User: A lone tyrosine is the only aromatic residue in a patch otherwise formed by the N-terminal strands and loops of my target, the cyanophage baseplate Pam3 plug gp18 domain-containing protein.

Target sequence: MKTINSISNIPNQTIQVPIGDYDYKIRFIYCDGFMAYDFYIDDDIVVQGYRMTIGQLLIPYSYQEVDGNFILDTDGSDIDYKEFGVTQFLRYLNAEESADWREALRNGGR

Starting minibinder: NNYINATKIEQQFVDGGKTYYVRYDITRDDKGKPSIKISLVDENGVVIKDKDLTLRGFQAFAKQIAKIIYDQNQ

Predicted complex (target, then binder):
């Protein structure tokens, strides 16, 4: 699991990060008390206006993954853009780590 | 290395009822030293070259953010 550098503690930002053969773009959106996001792979929209929730992968379904996945790591705290890059970090999970995370959610979920 | 670097960051801001974007383009030389290029971009994606008061306020803020990005990428 790796940390994406250069996410800022601001409410509305878009980051672009190439990893392997793919160019990922994530638009973070502040919505009066919660965060939403748009997710792109090579400029193709994968999800648009999805609500950010604790413990969820940003690419929601495994069939949408082209390699790995992303998660906002809040260490159990509520998502707060003022903490981005301070106590809350965008992480990249490789394909194995993403699969393990999905398995953990299935086994620990309701 | 446990880090992956973004190559481009855009921040939205509104001034005088108009939408602007601050764009930070992050590149590295052959020695791995980061360089941050700052652009102010209008709502249509056109780089703004005017030296109005809004641009000056944006430059001060953007330089502060670029320093943070530079320090993270060392």
């Amino acid at each position: 699991m790796k940390t994406i550098n250069s996410i800022s503690n601001i409410p509305n930002q878009t980051i672009q990060v190439p990893i392997g053969d793919y160019d990922y773009k994530i638009r973070f959106i502040y919505c009066d008390g919660f965060m939403a996001y748009d997710f792109y792979i090579d400029d193709d929209i994968v999800v648009q206006g999805y609500r950010m929730t604790i413990g969820q992968l940003l690419i929601p379904y495994s069939y949408q993954e082209v390699d790995g996945n992303f998660i906002l790591d809040t260490d159990g705290s509520d998502i707060d853009y003022k903490e981005f890059g301070v106590t809350q970090f965008l992480r990249y999970l490789n394909a194995e780590e993403s699969a393990d995370w999905r398995e953990a959610l299935r086994n620990g979920g309701r | 290395n446990n880090y992956i670097n973004a190559t481009k960051i855009e921040q939205q801001f509104v001034d005088g009822g108009k939408t602007y974007y601050v764009r930070y383009d992050i590149t590295r030389d052959d020695k791995g030293k980061p360089s941050i290029k700052i652009s102010l971009v209008d709502e249509n994606g056109v780089v703004i070259k005017d030296k109005d008061l809004t641009l000056r306020g944006f430059q001060a803020f953007a330089k502060q953010i670029a320093k943070i990005i530079y320090d993270q990428n060392q």

Advisor: All structures and binding effects here are computed estimates, untested by experiment. Each trial mutates the binder and is compared with the incumbent, the best design so far. That begins as your starting sequence, which has no reliable bound pose.

User: How does E10L compare with the incumbent?

Advisor: It probably underperforms. Leucine replaces an acid in the binder's second strand, but neither version docks convincingly, so contacts cannot explain the loss.

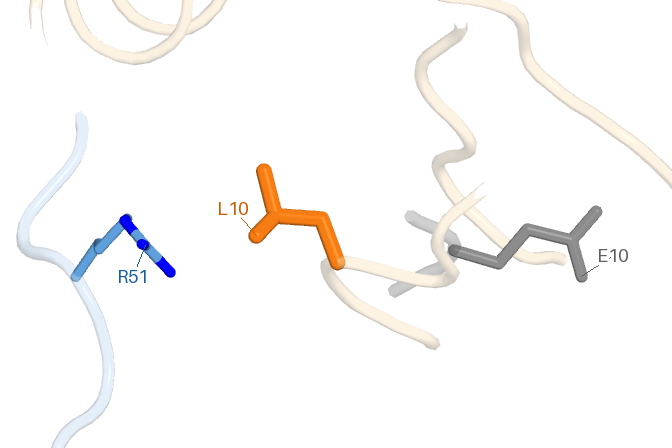
E10L near target Arg51, with the old side chain gray, the new one orange and target residues blue. Only one of the repeated predictions is pictured each time, with dashes for its possible hydrogen bonds; only those that persist from model to model count as bonds in the text.

User: Would I9E mature the affinity?

Advisor: No, predicted affinity erodes. Glutamate is charged and less suited to a strand than isoleucine, which may matter, though the pose remains unsettled.

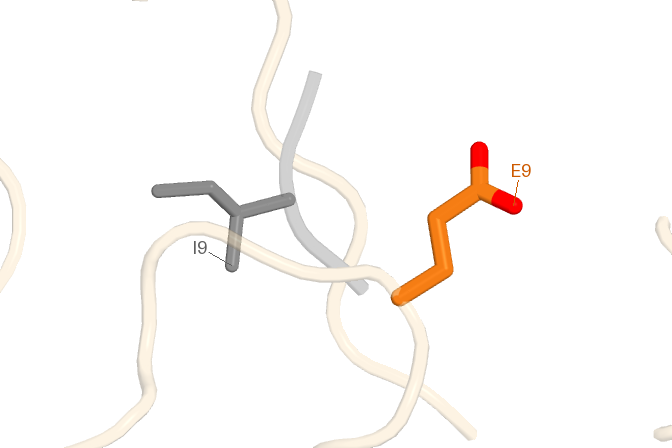
I9E, with no target residue close enough to draw.

User: Does N1D/I9H push affinity up or down?

Advisor: Down, in the prediction, again without a dependable pose. Position 9 loses its hydrophobic side chain once more, but the new acid at the N-terminus could also contribute.

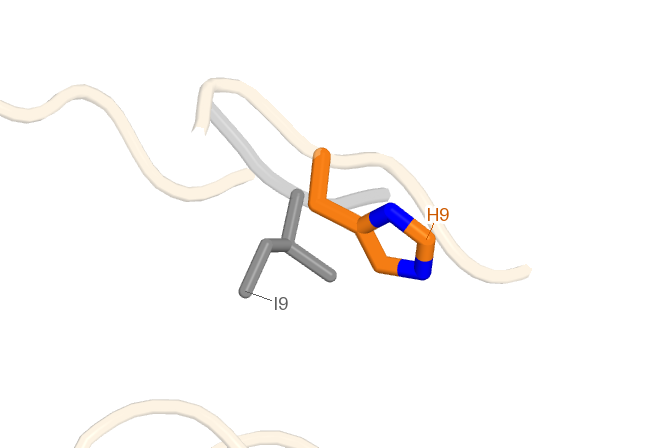
I9H, with no target residue nearby.

User: Which way does binding move with N5M/A6P?

Advisor: Downward, as modelled. The loop between the binder's first two strands becomes greasier and stiffer, and no clear binding mode emerges.

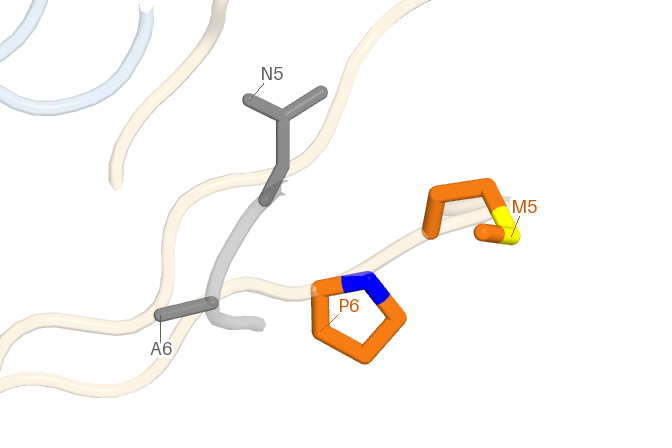
N5M/A6P, with no target residue in range.

User: Does K8R/N73F improve affinity?

Advisor: No, computed affinity is steady. The second strand keeps its positive charge and the helix end gains an aromatic ring, yet placement stays uncertain.

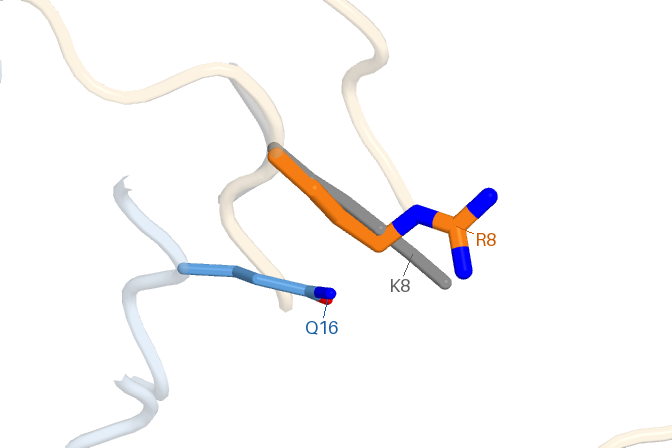
K8R beside target Gln16.

User: Evaluate T7S/Q11G.

Advisor: It likely falls short of the incumbent. Both mutations lower the second strand's preference for a β conformation, a possible cause, although there is no trustworthy pose to inspect.

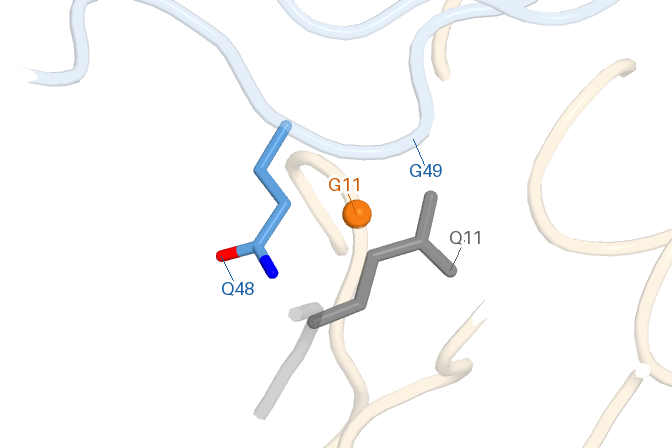
Q11G near target Gln48 and Gly49.

User: Is K8R/K49T an affinity-maturing change?

Advisor: Yes, predicted affinity rises, and this becomes the incumbent. A credible pose appears, with binder Arg8 hydrogen-bonded backbone to backbone with target Gln16, as in a shared β-sheet. Thr49, in a loop, has no lasting target contact. K8R brought no gain alongside N73F, so neither mutation can be credited alone.

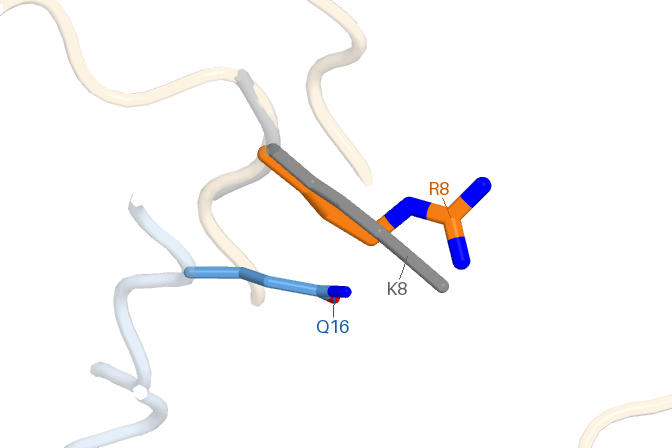
K8R next to target Gln16.

User: Up or down for E10L/Q72D?

Advisor: Sharply down, by prediction, and the pose dissolves. Binder Glu10 had paired with the backbone of target Thr14, while Gln72, on the helix, hydrogen-bonded to the backbone of target Ser6 and Ile7. Aspartate is shorter and its side chain cannot donate a hydrogen bond, but E10L was already unfavorable alone.

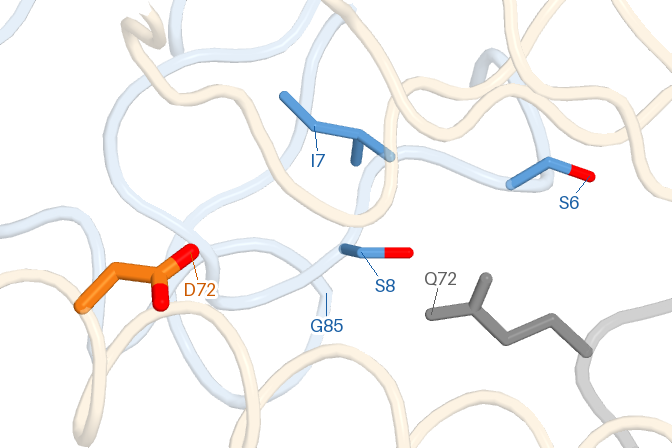
Q72D overlaid on the earlier pose, near target Ser6, Ile7 and Ser8.

User: What direction does A6P/K63E take?

Advisor: Upward: modelled binding improves, and both mutations are kept. Binder Ala6 only grazed the target, whereas Pro6 rests against target Asn5 and may stiffen the loop. Helix position 63 stays out of contact. Binder Gln11 gains a hydrogen bond to target Ser8, Gln12 trades a bond to target Arg27 for packing on Asn12, and Gln72 now bonds to target Ser6, releasing Ile7. Either mutation could drive this.

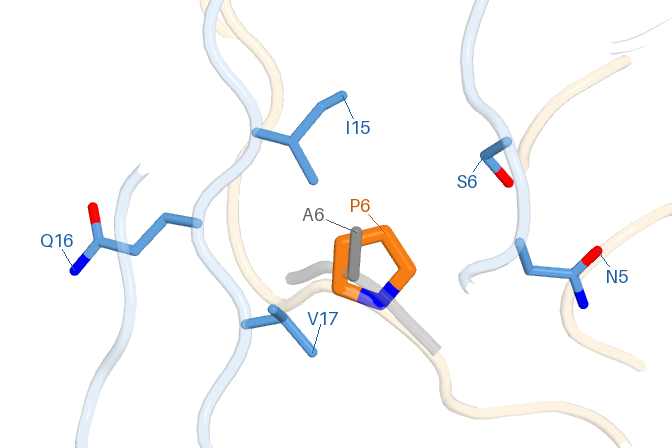
A6P among target Asn5, Ser6, Ile15, Gln16 and Val17.

User: Is affinity better with G57A?

Advisor: Yes, the predicted gain is large, making this the new incumbent. Neither residue holds a target contact, but alanine favors a helix far more than glycine, so it may steady the binder's helix. Binder Phe61 and Gln64 now lean on target Ile10, and Ile68 on target Ser6, while some bonds from the helix end to target Asn5 and Ser6 disappear.

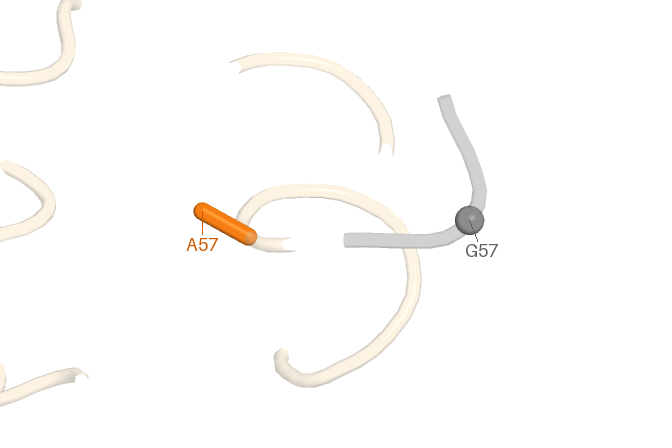
G57A, with no target residue near enough to show.

User: How does I4L/N5H measure up?

Advisor: It probably matches the incumbent, which stays. In the binder's first strand, Leu4 nestles against target Lys2, Ile4, Ile19 and Tyr92 just as isoleucine did, keeping the backbone bonds to target Thr3 and Asn5. Binder His5 preserves the hydrogen bond to target Asn5. Similar chemistry seems to serve equally well.

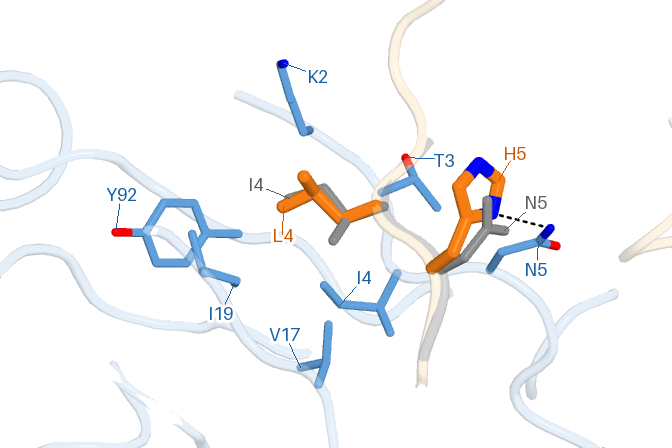
I4L/N5H with target Lys2, Ile4, Asn5, Ile19 and Tyr92.

User: Would I9W/E10A count as maturation?

Advisor: No, computed affinity collapses, along with the pose. Binder Ile9 had lain against target Ile15, next to the backbone pairing of Glu10 with target Thr14. Tryptophan may be too bulky there, and alanine is a weak strand former; their effects cannot be separated.

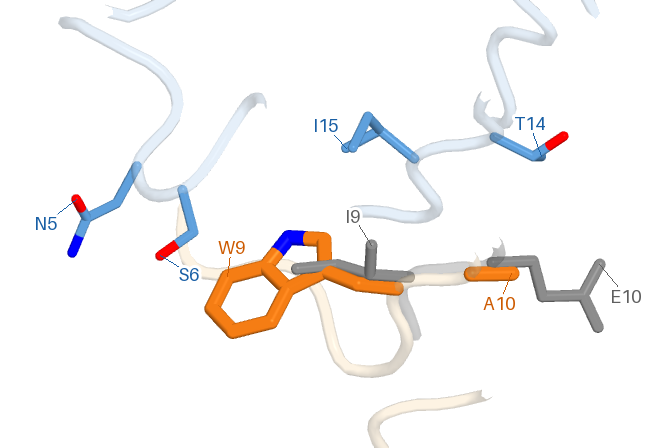
I9W/E10A overlaid on the earlier pose, near target Thr14 and Ile15.

User: Does I68N/Q72K raise or lower affinity?

Advisor: It is expected to lower it greatly. Binder Lys72 still hydrogen-bonds to target Ser6, but Asn68 merely brushes Ser6 and Ser8, where isoleucine packed on Ser6. Binder Ile9 also leaves target Ile15. Losing hydrophobic bulk on the helix is a plausible cause, though the added charge may contribute.

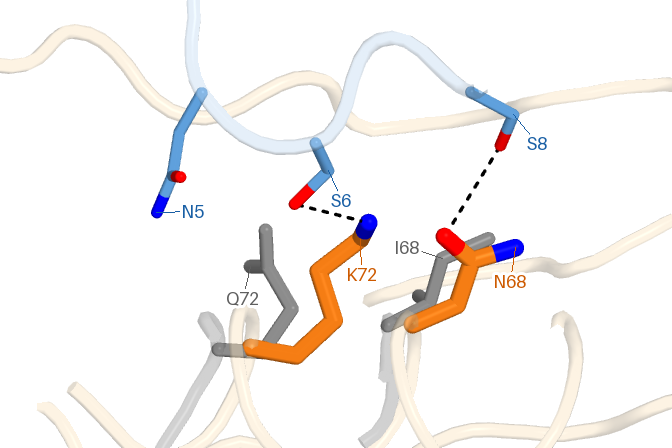
I68N/Q72K beside target Asn5, Ser6 and Ser8.

User: And the direction for I4R/N5D?

Advisor: Steeply downward in the model, with no reliable pose left. Arginine brings charge to a largely hydrophobic patch beside target Lys2, which probably suits it poorly. Aspartate also alters the binder residue that bonded to target Asn5.

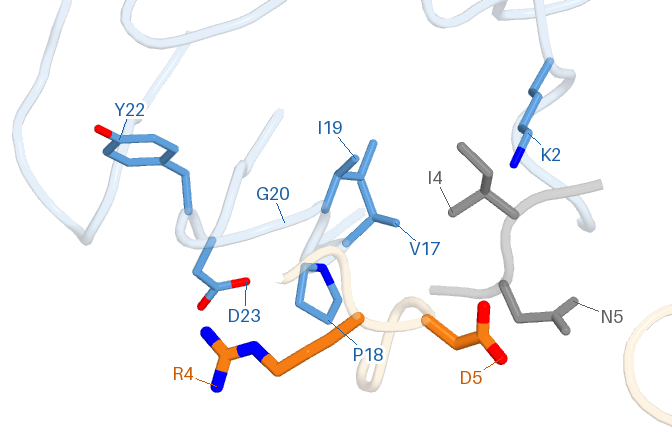
I4R/N5D overlaid on the earlier pose, near target Lys2, Val17 and Ile19.

User: Does E10H/I68Q improve affinity?

Advisor: No, predicted affinity drops heavily and docking becomes uncertain. The binder loses both the acid on its pairing strand and the isoleucine against target Ser6. Either might be responsible.

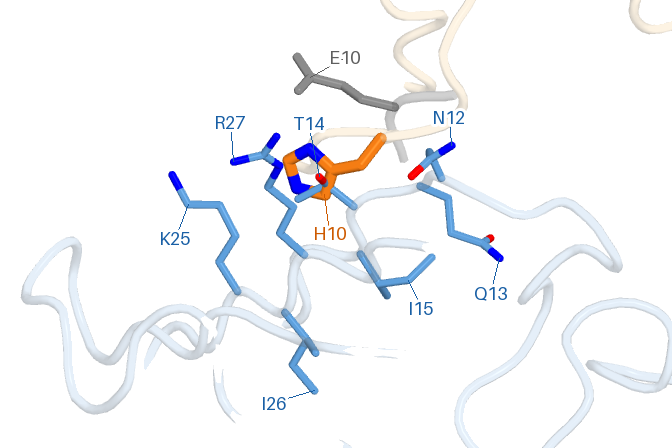
E10H overlaid on the earlier pose, near target Thr14, Lys25 and Arg27.

User: Assess E10D against the incumbent.

Advisor: Probably a tie, so the incumbent stands. Binder Asp10 retains the backbone bond to target Thr14. Every variant lacking an acid here fared worse, hinting that charge matters, although only E10L was tried alone and backbone bonding does not explain such a preference.

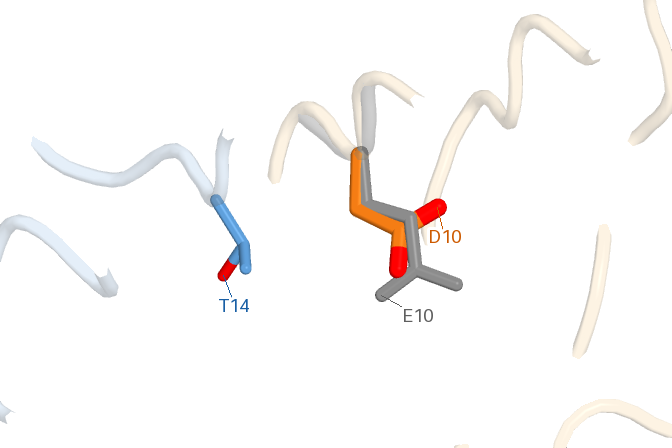
E10D beside target Thr14.

User: Would Q11H/V41I mature the affinity?

Advisor: No, modelled affinity stays flat. Binder His11, also able to donate and accept hydrogen bonds, reproduces glutamine's bond to target Ser8 and its packing on target Ile10. Position 41, in the binder's fourth strand, engages the target in neither form.

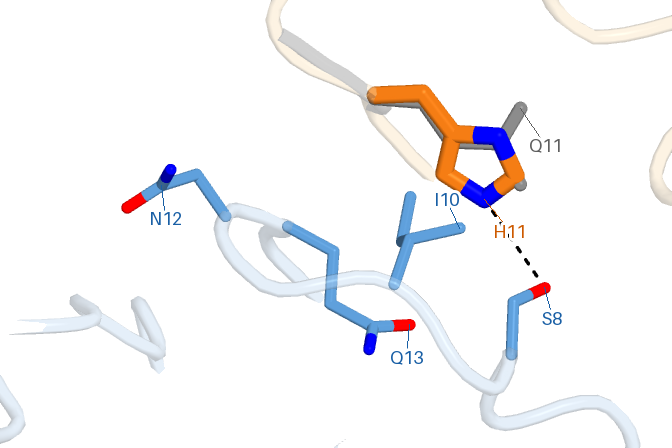
Q11H among target Ser8, Ile10, Asn12 and Gln13.

User: Is Q64F/I68Y a move up or down?

Advisor: Far down, according to the prediction. Binder Phe64 lies on target Ser8, abandoning the Ile10 contact that glutamine made, while Tyr68 still meets target Ser6. Binder Arg8 stops packing on target Gln16. The rings may be too large for the helix to seat properly against this loop.

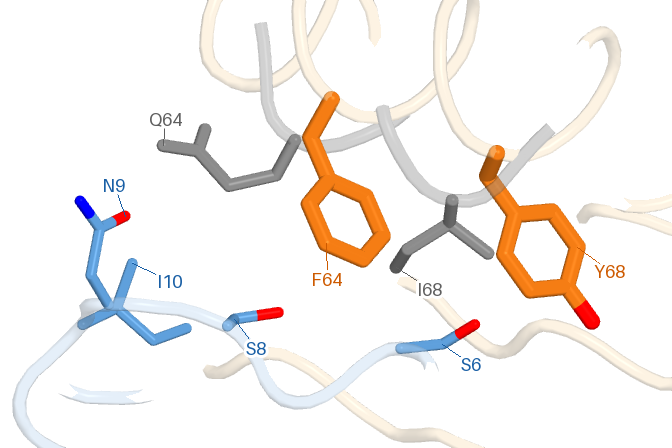
Q64F/I68Y against target Ser6, Ser8, Asn9 and Ile10.

User: Which way does N2S/Y3F shift binding?

Advisor: Neither way, as computed. In the binder's first strand, Ser2 keeps the backbone bond to target Thr3, and Phe3 covers target Thr3 and Asn5 as tyrosine did, so the ring's hydroxyl appears dispensable.

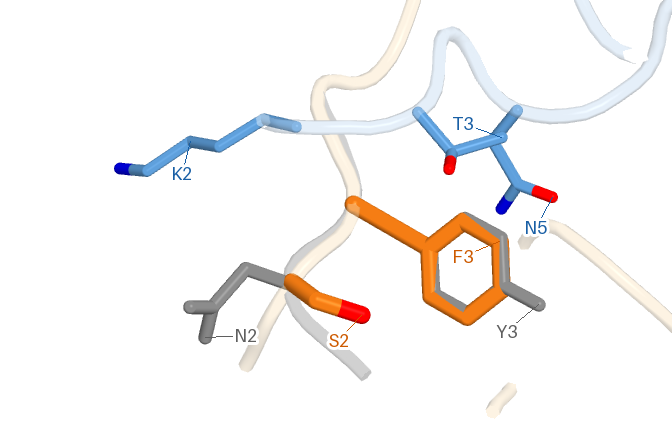
N2S/Y3F beside target Lys2, Thr3 and Asn5.

User: Which design comes out best, and what does this target want?

Advisor: The best carries A6P/K8R/K49T/G57A/K63E and is predicted to bind far better than the start, with a well-defined interface.

Final sequence: NNYINPTRIEQQFVDGGKTYYVRYDITRDDKGKPSIKISLVDENGVVITDKDLTLRAFQAFAEQIAKIIYDQNQ

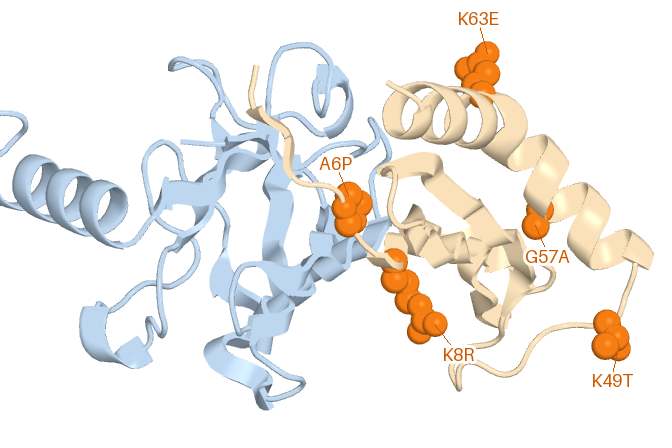
The final complex, with the target pale blue, the binder pale orange and the mutated side chains as orange spheres.

The predictions favor a binder that pairs backbones with the target's strands: binder positions 2 and 4 with target Thr3 and Asn5, and positions 7, 8, 10 and 12 with target Gln16, Thr14 and Asn12.

Along those strands, they favor an aromatic ring at binder position 3, isoleucine or leucine at 4 against target Ile4, Ile19 and Tyr92, isoleucine at 9 against target Ile15, and an acid at 10. Neutral hydrogen-bonding side chains suit positions 5 and 11.

On the binder's helix, they favor alanine over glycine at 57, with Phe61 and Gln64 against target Ile10, and Ile68 and Gln72 at target Ser6.

They disfavor charge at binder position 9 and, judging from paired mutations only, charge at 4 or 72, tryptophan at 9, polar residues at 68, and aromatic rings at 64 and 68 together.